Designing a minibinder against ACR

How can a small helical protein satisfy a surface that alternates between charged and oily patches? This site on ACR, from Hoylesella saccharolytica, presents acidic side chains such as aspartate and glutamate, basic lysines and arginine, and stretches of leucine, methionine and tryptophan. A partner must cover nonpolar surface without stranding charges away from water.

The target sequence is: MCDLETFQLHLKMLKEGENRFKYSLDDGFFEAIDAPEVKSGKLDVELSAHRNADFFELNFHTKGWVNIPCDLCLDDMKQPIDTANRLLVKFGEAYSEDDEQVVVEENNPVLDLSWFIYEFIVLNIPIKHVHAPGKCNPEMIDMLHTHMAAQGAGDNEQQSIDPRWMKLKEIKNNIKD

The starting binder, 70 residues in four helices, is: MKFSKRQMRVFRRYYYGSPLIQLIYSEYLRMNGMSVEDFSDEQLYEVSRLMRADGGQAKREAIEALLRQQ

In silico complex, binder last:
């Protein structure tokens, strides 16, 4: 469904002054991003890109909702999103990025907006993984308290062989470089 | 298996922002004979991909195991 290529912004093709873009995000966007927290949603993004020579001010307004699973009860939560965010972009010698500033190589003048948009959405989610007070299973809160008090560092137990063990072993070994 | 700085920032917010998530990941790895302390942040991001696989089955199993230990 969602083609992440549509989120590539070609900076040299922007006219001086105001450029406007609109994006519709759906489950395909989140599937393509494949990030840990948000897996589905429906949002509209409005981008105002103001170009002044080699400097670009990108202002995003993202509005809609996402589904996030409650980590305590696993039920999906529909979380409304309404956020405004700004990126300052300029050309330079090597790509770099900070929270609000991005430098793009002039000989590769394409900025992929997808992960910026995803991060803006995630940052708008309240402190989380739990429902509002009174809606989460108190047994899970007790579980957290019990295990933080009782579990010490360094307690390793090998369980029965799990098919996922092989993939975990690959993860542990592949980053050993 | 390199992630961008923005991807890692998103993951660290998710993981380190919740003691419950950290507990769940620790239990999942323990069930497989491993310790969460032996994994770097990038490795934990890859673990998160496994925990999302199969509709989140691994995450549910870890939560159920923690509940049984109460």
């Amino acid at each position: 469904m969602c083609d992440l290529e549509t989120f590539q912004l070609h900076l040299k093709m922007l006219k001086e002054g105001e450029n406007r873009f609109k994006y519709s995000l759906d489950d395909g966007f989140f599937e393509a991003i494949d990030a840990p927290e948000v897996k589905s949603g429906k949002l509209d993004v409005e981008l105002s890109a103001h170009r002044n020579a080699d400097f670009f001010e990108l202002n995003f307004h993202t509005k809609g909702w996402v589904n996030i699973p409650c980590d305590l009860c696993l039920d999906d939560m529909k979380q409304p999103i309404d956020t405004a965010n700004r990126l300052l972009v300029k050309f330079g010698e090597a790509y770099s990025e900070d929270d609000e500033q991005v430098v793009v190589e002039e000989n590769n003048p394409v900025l992929d907006l997808s992960w910026f948009i995803y991060e803006f959405i995630v940052l708008n989610i309240p402190i989380k993984h739990v429902h509002a007070p009174g809606k989460c299973n108190p047994e899970m809160i007790d579980m957290l308290h019990t295990h933080m008090a009782a579990q010490g560092a360094g307690d390793n137990e090998q369980q029965s062989i799990d098919p996922r063990w092989m993939k975990l072993k690959e993860i542990k070994n592949n980053i050993k470089d | 298996m390199k992630f961008s700085k923005r991807q890692m920032r998103v993951f660290r917010r998710y993981y380190y922002g919740s003691p419950l998530i950290q507990l769940i990941y620790s239990e999942y790895l323990r069930m497989n004979g491993m310790s969460v302390e032996d994994f770097s942040d990038e490795q934990l991001y890859e673990v998160s991909r496994l925990m999302r696989a199969d509709g989140g089955q691994a995450k549910r199993e870890a939560i159920e195991a923690l509940l049984r230990q109460q």

Every structure and outcome here is a computed prediction, with no laboratory measurement behind it. Each design is made from, and compared with, the current lead, which at first is the starting binder. Substitutions are always in the binder.

1. If Glu37 to Pro were the only difference from the current lead, would predicted binding remain the same? No, it would decrease. The binder's Glu37 lies in a loop and has no stable contact with the target, so lost contacts cannot explain why the variant has no reliable modelled placement. Proline restricts the backbone and may distort the loop between helices 2 and 3. The substitution is dropped.

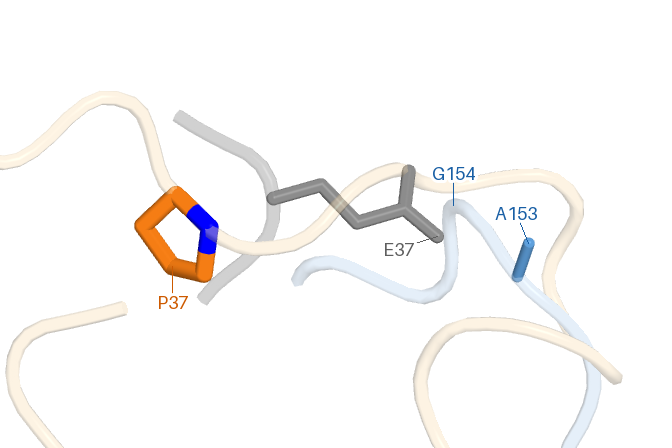
Glu37 to Pro near target Ala153 and Gly154, with the variant laid onto the earlier design's pose, the old side chain gray, the new one orange and target residues blue. These views use one predicted model apiece and draw its polar contacts as dashes; only those that persist from model to model count as bonds in the text.

2. Does Gln7 to Trp strengthen the binder's predicted hold on the target? No, it gets much weaker. In helix 1, Gln7 rests against the target's Trp115. Pairing aromatic rings can be attractive, but the variant cannot be placed with confidence, suggesting that the bulky indole does not fit here. Gln7 stays.

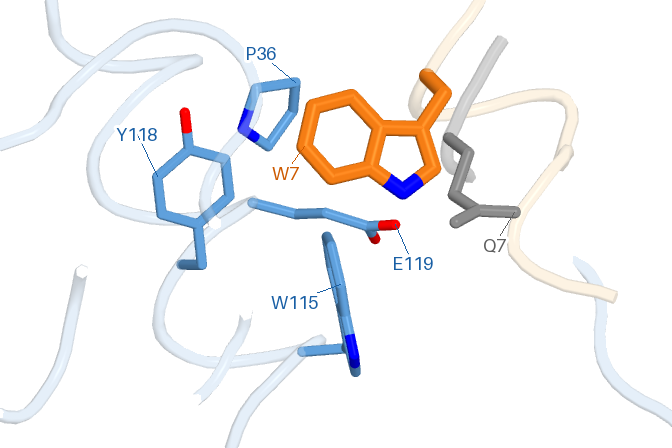
Gln7 to Trp, with target Pro36, Trp115, Tyr118 and Glu119.

3. True or false: the Leu50 to Phe variant is predicted to outperform the current lead. False, it underperforms. Leu50, in helix 3, nestles against Lys167, Leu168 and Ile171 on a target helix. Phenylalanine is also hydrophobic, yet no dependable binding arrangement emerges, so shape probably matters as well as oiliness. Leucine is retained.

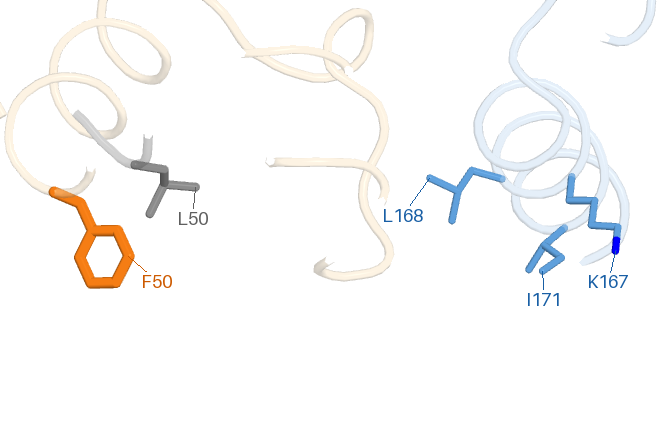
Leu50 to Phe, with target Lys167, Leu168 and Ile171.

4. How would you characterise the combined effect of Leu20 to Asn, Met34 to Arg, Gln43 to Leu and Arg60 to Thr? Strongly unfavourable: predicted binding suffers badly. In the lead, Leu20 touches target Leu72, Met34 lies against target Leu168 and Lys169, and Gln43 meets target Ile171 and Ile175 while hydrogen bonding to the Lys172 backbone. Arg60 has no regular partner. The variant's position on the target is unresolved. Making nonpolar contacts polar and removing a hydrogen bond could each cost something, but their shares cannot be separated. None is kept.

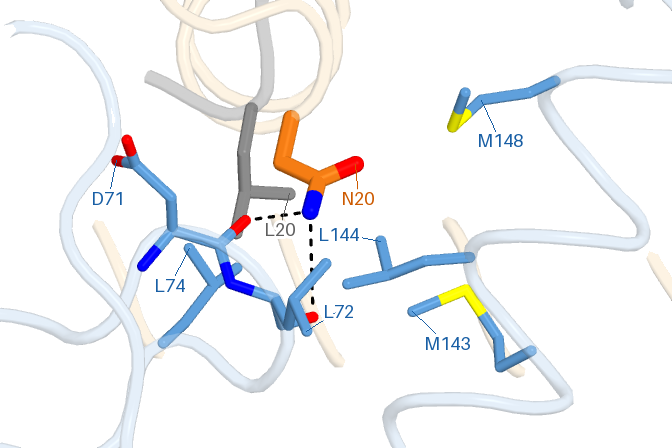
Leu20 to Asn, with target residues including Leu72, Leu74 and Leu144.

5. Do Val10 to Thr, Asp38 to Glu, Gln57 to Glu and Leu67 to Lys together make a weaker binder? Not weaker; stronger, in fact, by prediction. In helix 1, Thr10 keeps valine's contacts with target Tyr118 and Glu119 and exchanges Trp115 for Val122. The longer Glu38 preserves a salt bridge to target Lys172 and also lies against it. In helix 4, Glu57 turns a glancing contact with target Arg164 into a salt bridge, while Lys67 gives up leucine's contacts with target Met140 and Met143 and pairs with Glu139. Better charge matching is a plausible cause, though no single substitution can claim the credit. This design becomes the current lead.

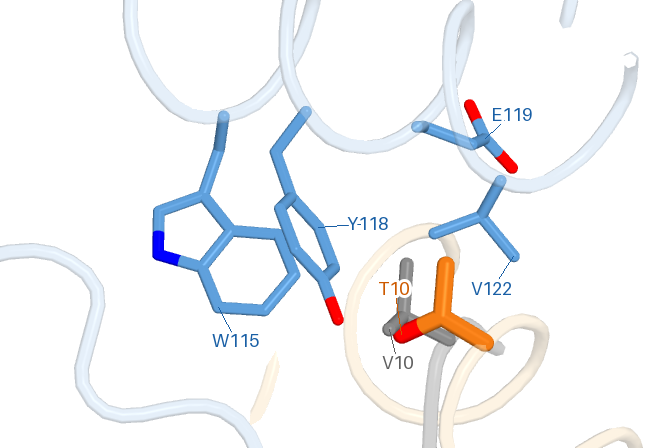
Val10 to Thr, with target Trp115, Tyr118, Glu119 and Val122.

6. What is the predicted outcome of Leu20 to Val, Leu23 to Ile, Glu61 to Gly and Gln69 to Leu? A reduction in binding. In the current lead, Leu20 of helix 2 reaches target Leu72, Cys73, Leu74, Met140 and Leu144; the smaller valine reaches only Leu74 and Leu144. Ile23 still meets target Leu144 and His147. Gly61 loses a salt bridge to target Arg164, although it also removes a like charge near Asp162, and Leu69 only grazes target His147, where glutamine rested. The thinner interface may explain the loss, without identifying one culprit. The lead is unchanged.

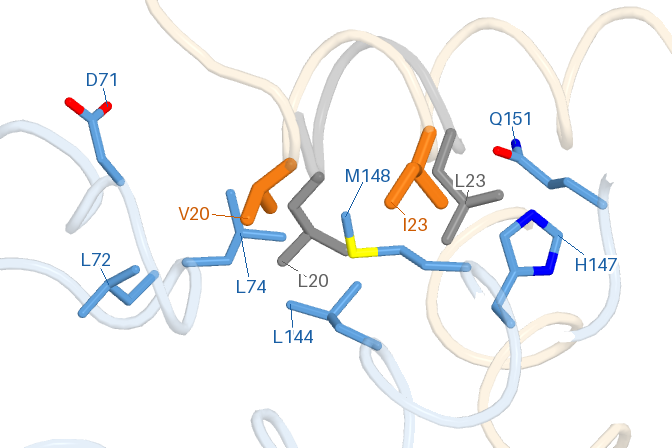
Leu20 to Val and Leu23 to Ile, with target residues including Leu72, Leu74, Leu144 and His147.

7. With Arg13 to Glu as the sole change, would predicted binding hold steady? No, it would fall sharply. From helix 1, Arg13 lies along target Leu123 and hydrogen bonds to the backbone of Ile125. Glutamate is shorter, cannot donate that bond and brings negative charge toward an acidic region, which may be why no convincing complex is modelled. Arg13 stays.

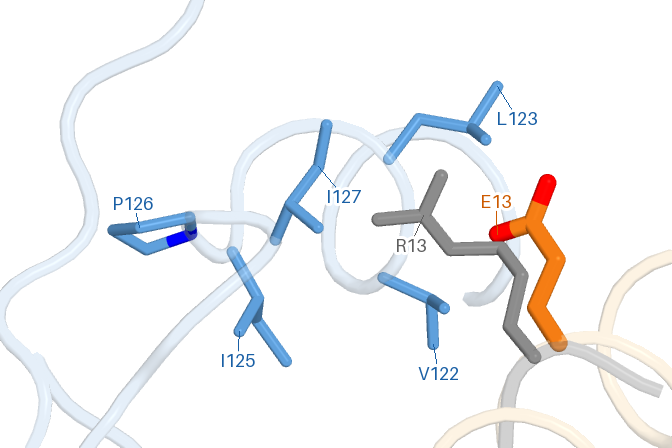
Arg13 to Glu, with target Val122, Leu123, Ile125, Pro126 and Ile127.

8. Do Arg9 to Tyr, Leu20 to Phe, Ile21 to Asn and Leu50 to Ile tighten the predicted grip? No, it becomes far weaker. The original Arg9 forms salt bridges with target Asp99 and Glu119, Leu20 and Ile21 cover the target's Leu74 patch, and Leu50 sits against the helix bearing target Leu168. The variant has no trustworthy placement. Charge, size, polarity and branching all change at once, so the cause remains open, and the set is discarded.

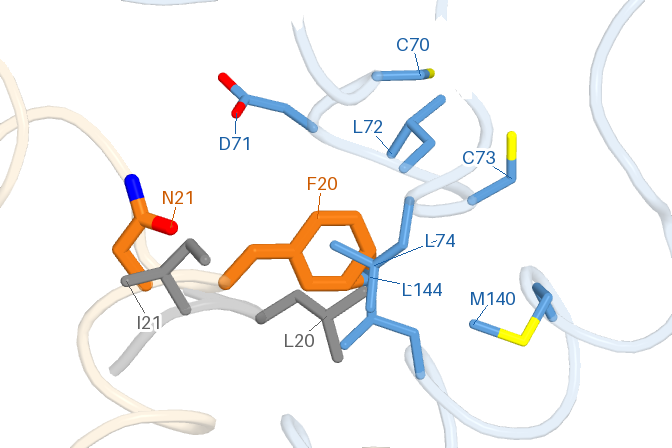
Leu20 to Phe and Ile21 to Asn, with target residues including Leu72, Leu74, Met140 and Leu144.

9. True or false: combining Tyr14 to Lys, Leu29 to Tyr, Asn32 to His and Gln70 to Phe beats the current lead in predicted binding. False, it falls far short. In the lead, Tyr14 covers target Pro36 and Glu37, and Leu29 touches target Leu168. Asn32 hydrogen bonds to target Asp162 beside Trp165 and Leu168, while the terminal Gln70 meets target Met143 and Thr146. The variant's binding arrangement is uncertain. Losing one ring and inserting others may spoil the fit, but none is tested alone. All are dropped.

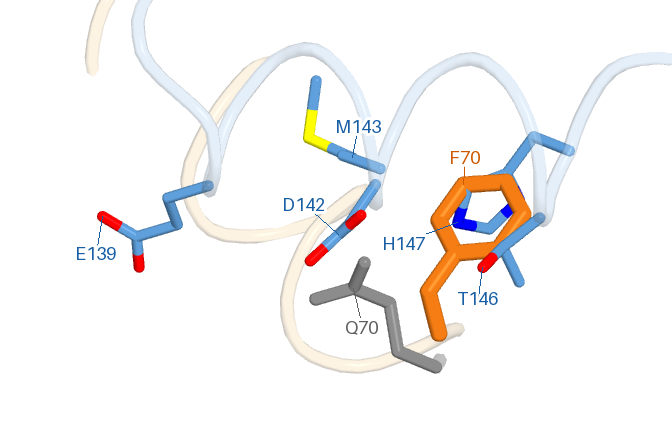
Gln70 to Phe near target Met143, Thr146 and His147, with the variant laid onto the earlier design's pose.

10. How would you describe the effect of Arg9 to Leu? Neutral: predicted binding is essentially unaltered. The helix 1 salt bridges to target Asp99 and Glu119 disappear, and leucine instead touches target Leu123. Exposed salt bridges compete with water and often contribute little, so a nonpolar contact may be a fair exchange. With no clear gain, the lead keeps Arg9.

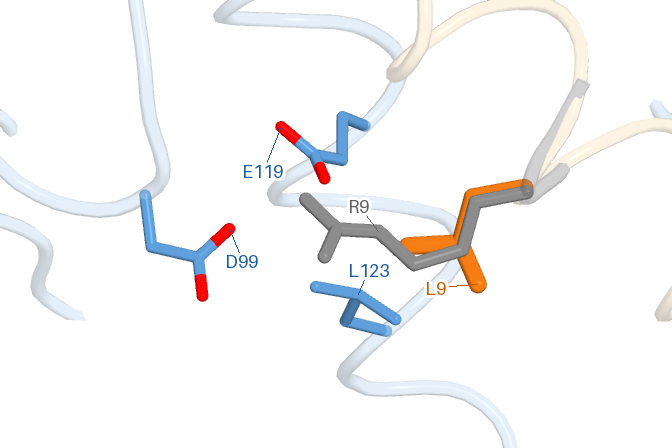
Arg9 to Leu, with target Asp99, Glu119 and Leu123.

11. Might Leu20 to Ile make this a weaker binder? No, it is predicted to be a stronger one. Isoleucine keeps the contacts with target Leu72, Leu74, Met140 and Leu144, lets go of Cys73, and gains both contact and a backbone-to-backbone hydrogen bond with Asp71. The binder's Pro19 now meets Asp71 too. The same volume, branched differently, seems to seat the start of helix 2 better against this target loop. Valine branches similarly but is smaller, and its earlier showing was clouded by other substitutions. The Ile20 design becomes the current lead.

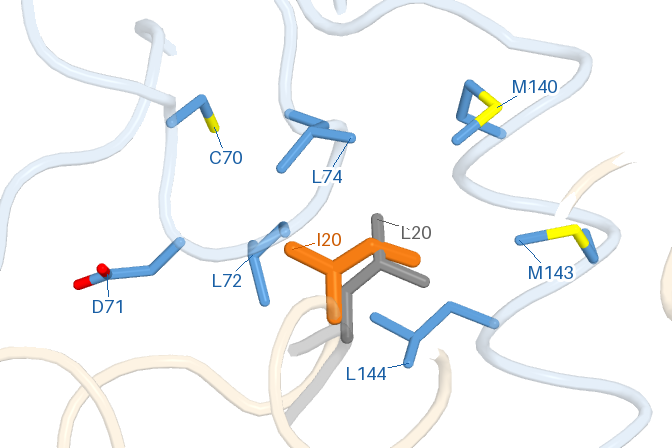
Leu20 to Ile, with target residues including Asp71, Leu72, Leu74, Met140 and Leu144.

12. What does Leu66 to Gln do to predicted binding? It causes a large reduction. In helix 4, Leu66 lies against target Met143 and His147, and its backbone hydrogen bonds to His147. Glutamine merely brushes Met143, and the binder's Ser18 and Pro19 also lose their hold on target Asp71. Despite some new contacts elsewhere, a polar amide appears to be a poor replacement for this hydrophobic anchor. Leu66 stays.

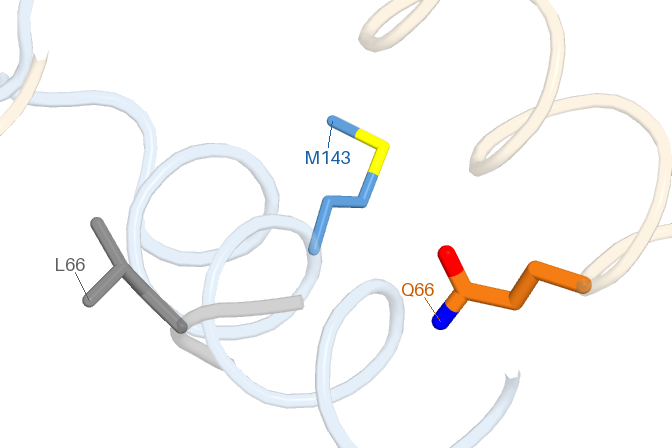
Leu66 to Gln beside target Met143, with the old binder laid onto the new pose.

13. If Leu23 to Gln, Arg52 to Met, Glu57 to Arg and Ile63 to Leu were the only differences, would predicted binding be the same? No, it would decrease greatly. In the lead, Leu23 touches target Leu144 and His147, and Ile63 touches target Met140. Arg52 pairs with target Asp34 and lies along Ala35, Pro36 and Lys39, while Glu57 pairs with target Arg164. No credible complex is modelled for the variant. Removing those salt bridges and putting arginine opposite arginine are likely liabilities, although the nonpolar positions could contribute too. The lead stands.

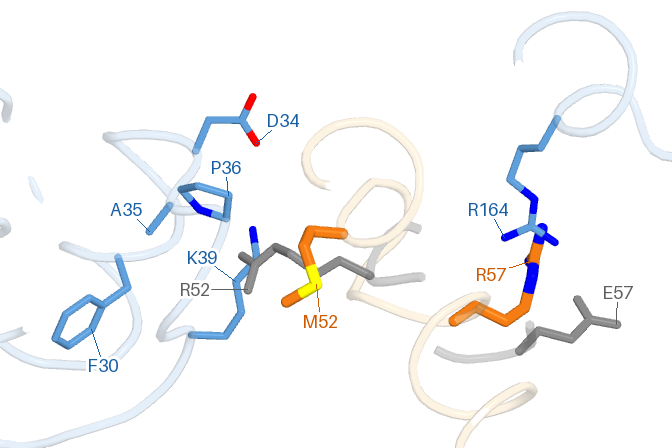
Arg52 to Met and Glu57 to Arg, with target residues including Asp34, Pro36, Lys39 and Arg164.

14. Does Ser18 to Gly strengthen predicted binding? No, it weakens it greatly. In the loop before helix 2, Ser18 touches target Asp71 and hydrogen bonds to its backbone. Glycine hardly reaches Asp71, and the binder's Ile20 loses its own hydrogen bond and contact there. Serine probably helps fix this junction, which flexible glycine loosens. Ser18 is retained.

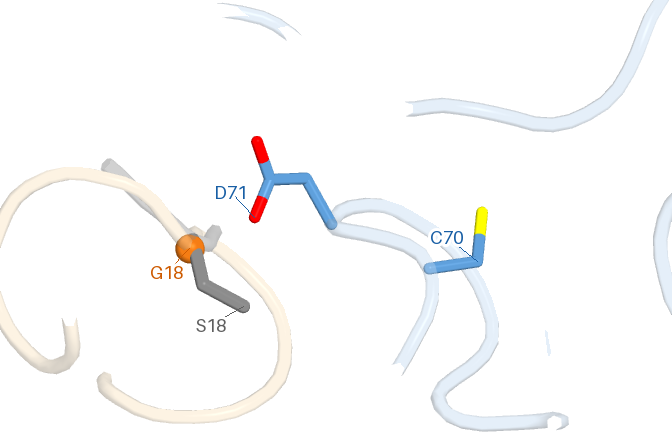
Ser18 to Gly, with target Cys70 and Asp71.

15. True or false: the Arg60 to Glu variant is expected to outperform the current lead. True, and by a wide margin. Neither side chain at this helix 4 position keeps a contact with the target, so direct contacts do not explain the gain. Elsewhere, binder Arg49 gains a salt bridge to target Asp34 and Arg52 no longer sits close to the like-charged target Lys39, while Tyr45 loses touch with target Pro36. Glutamate may act indirectly, perhaps by easing repulsion within the binder next to Lys59. This design becomes the current lead.

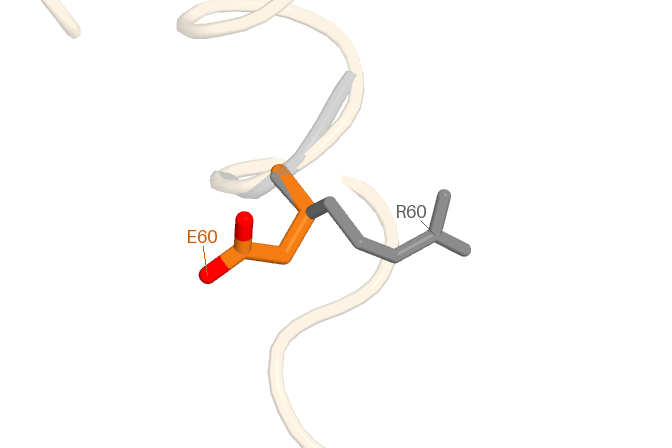
Arg60 to Glu, with no target residue close enough to be drawn.

16. What is the character of the Ala58 to Gly substitution? Neutral: predicted binding is about the same. Ala58, in helix 4, rests against target Arg164, whereas glycine only skims it. The binder's Tyr28 loses hydrogen bonds to target Asp162 and Arg164, and Val47 gains contact with target Leu168. The methyl group appears dispensable, but removing it brings no advantage, so Ala58 stays.

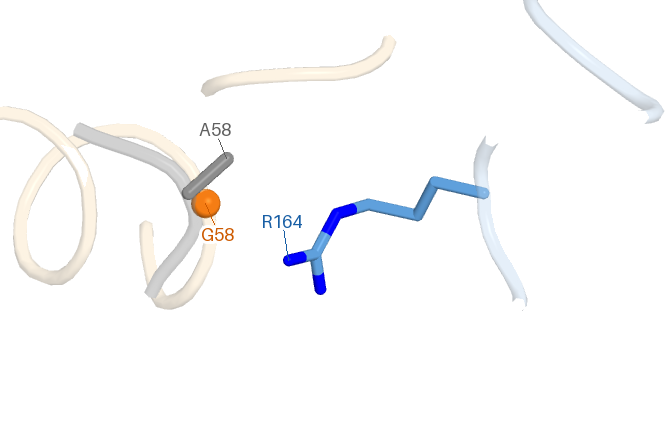
Ala58 to Gly, with target Arg164.

The best design overall is design 15, which carries Thr10, Ile20, Glu38, Glu57, Glu60 and Lys67. It is predicted to bind far better than the starting binder, with a confidently modelled interface.

Its sequence is: MKFSKRQMRTFRRYYYGSPIIQLIYSEYLRMNGMSVEEFSDEQLYEVSRLMRADGGEAKEEAIEALKRQQ

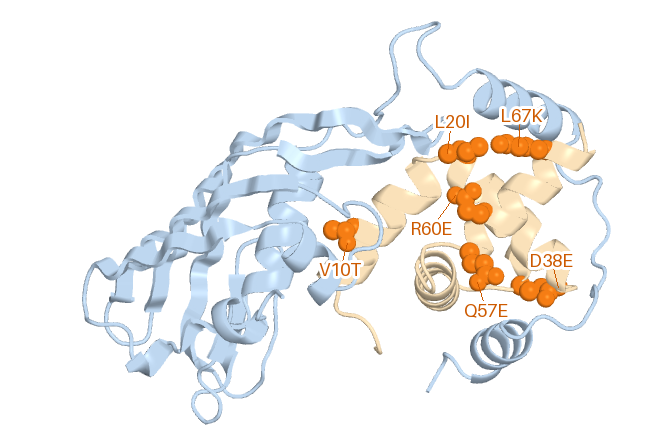
The whole final complex, with the target pale blue, the binder pale orange and side chains that differ from the start shown as orange spheres.

What, then, does this target want? The predictions favour well-fitted aliphatic side chains on its nonpolar patches: isoleucine at binder position 20 against target Leu72, Leu74, Met140 and Leu144, leucine at 50 against Leu168 and Ile171, and leucine at 66 against Met143 and His147. They also favour hydrogen bonds to the target's backbone, from Ser18 and Ile20 to Asp71 and from Arg13 to Ile125.

Around these anchors, the favoured design matches charges, with Glu38, Glu57 and Lys67 facing target Lys172, Arg164 and Glu139, though these arrived together with Thr10 and their separate worth is unknown. Glutamate is strongly favoured at 60 despite making no direct contact, while position 9 tolerates leucine and 58 tolerates glycine. The predictions argue against tryptophan at 7, phenylalanine at 50, glutamate at 13, glutamine at 66, glycine at 18 and proline at 37.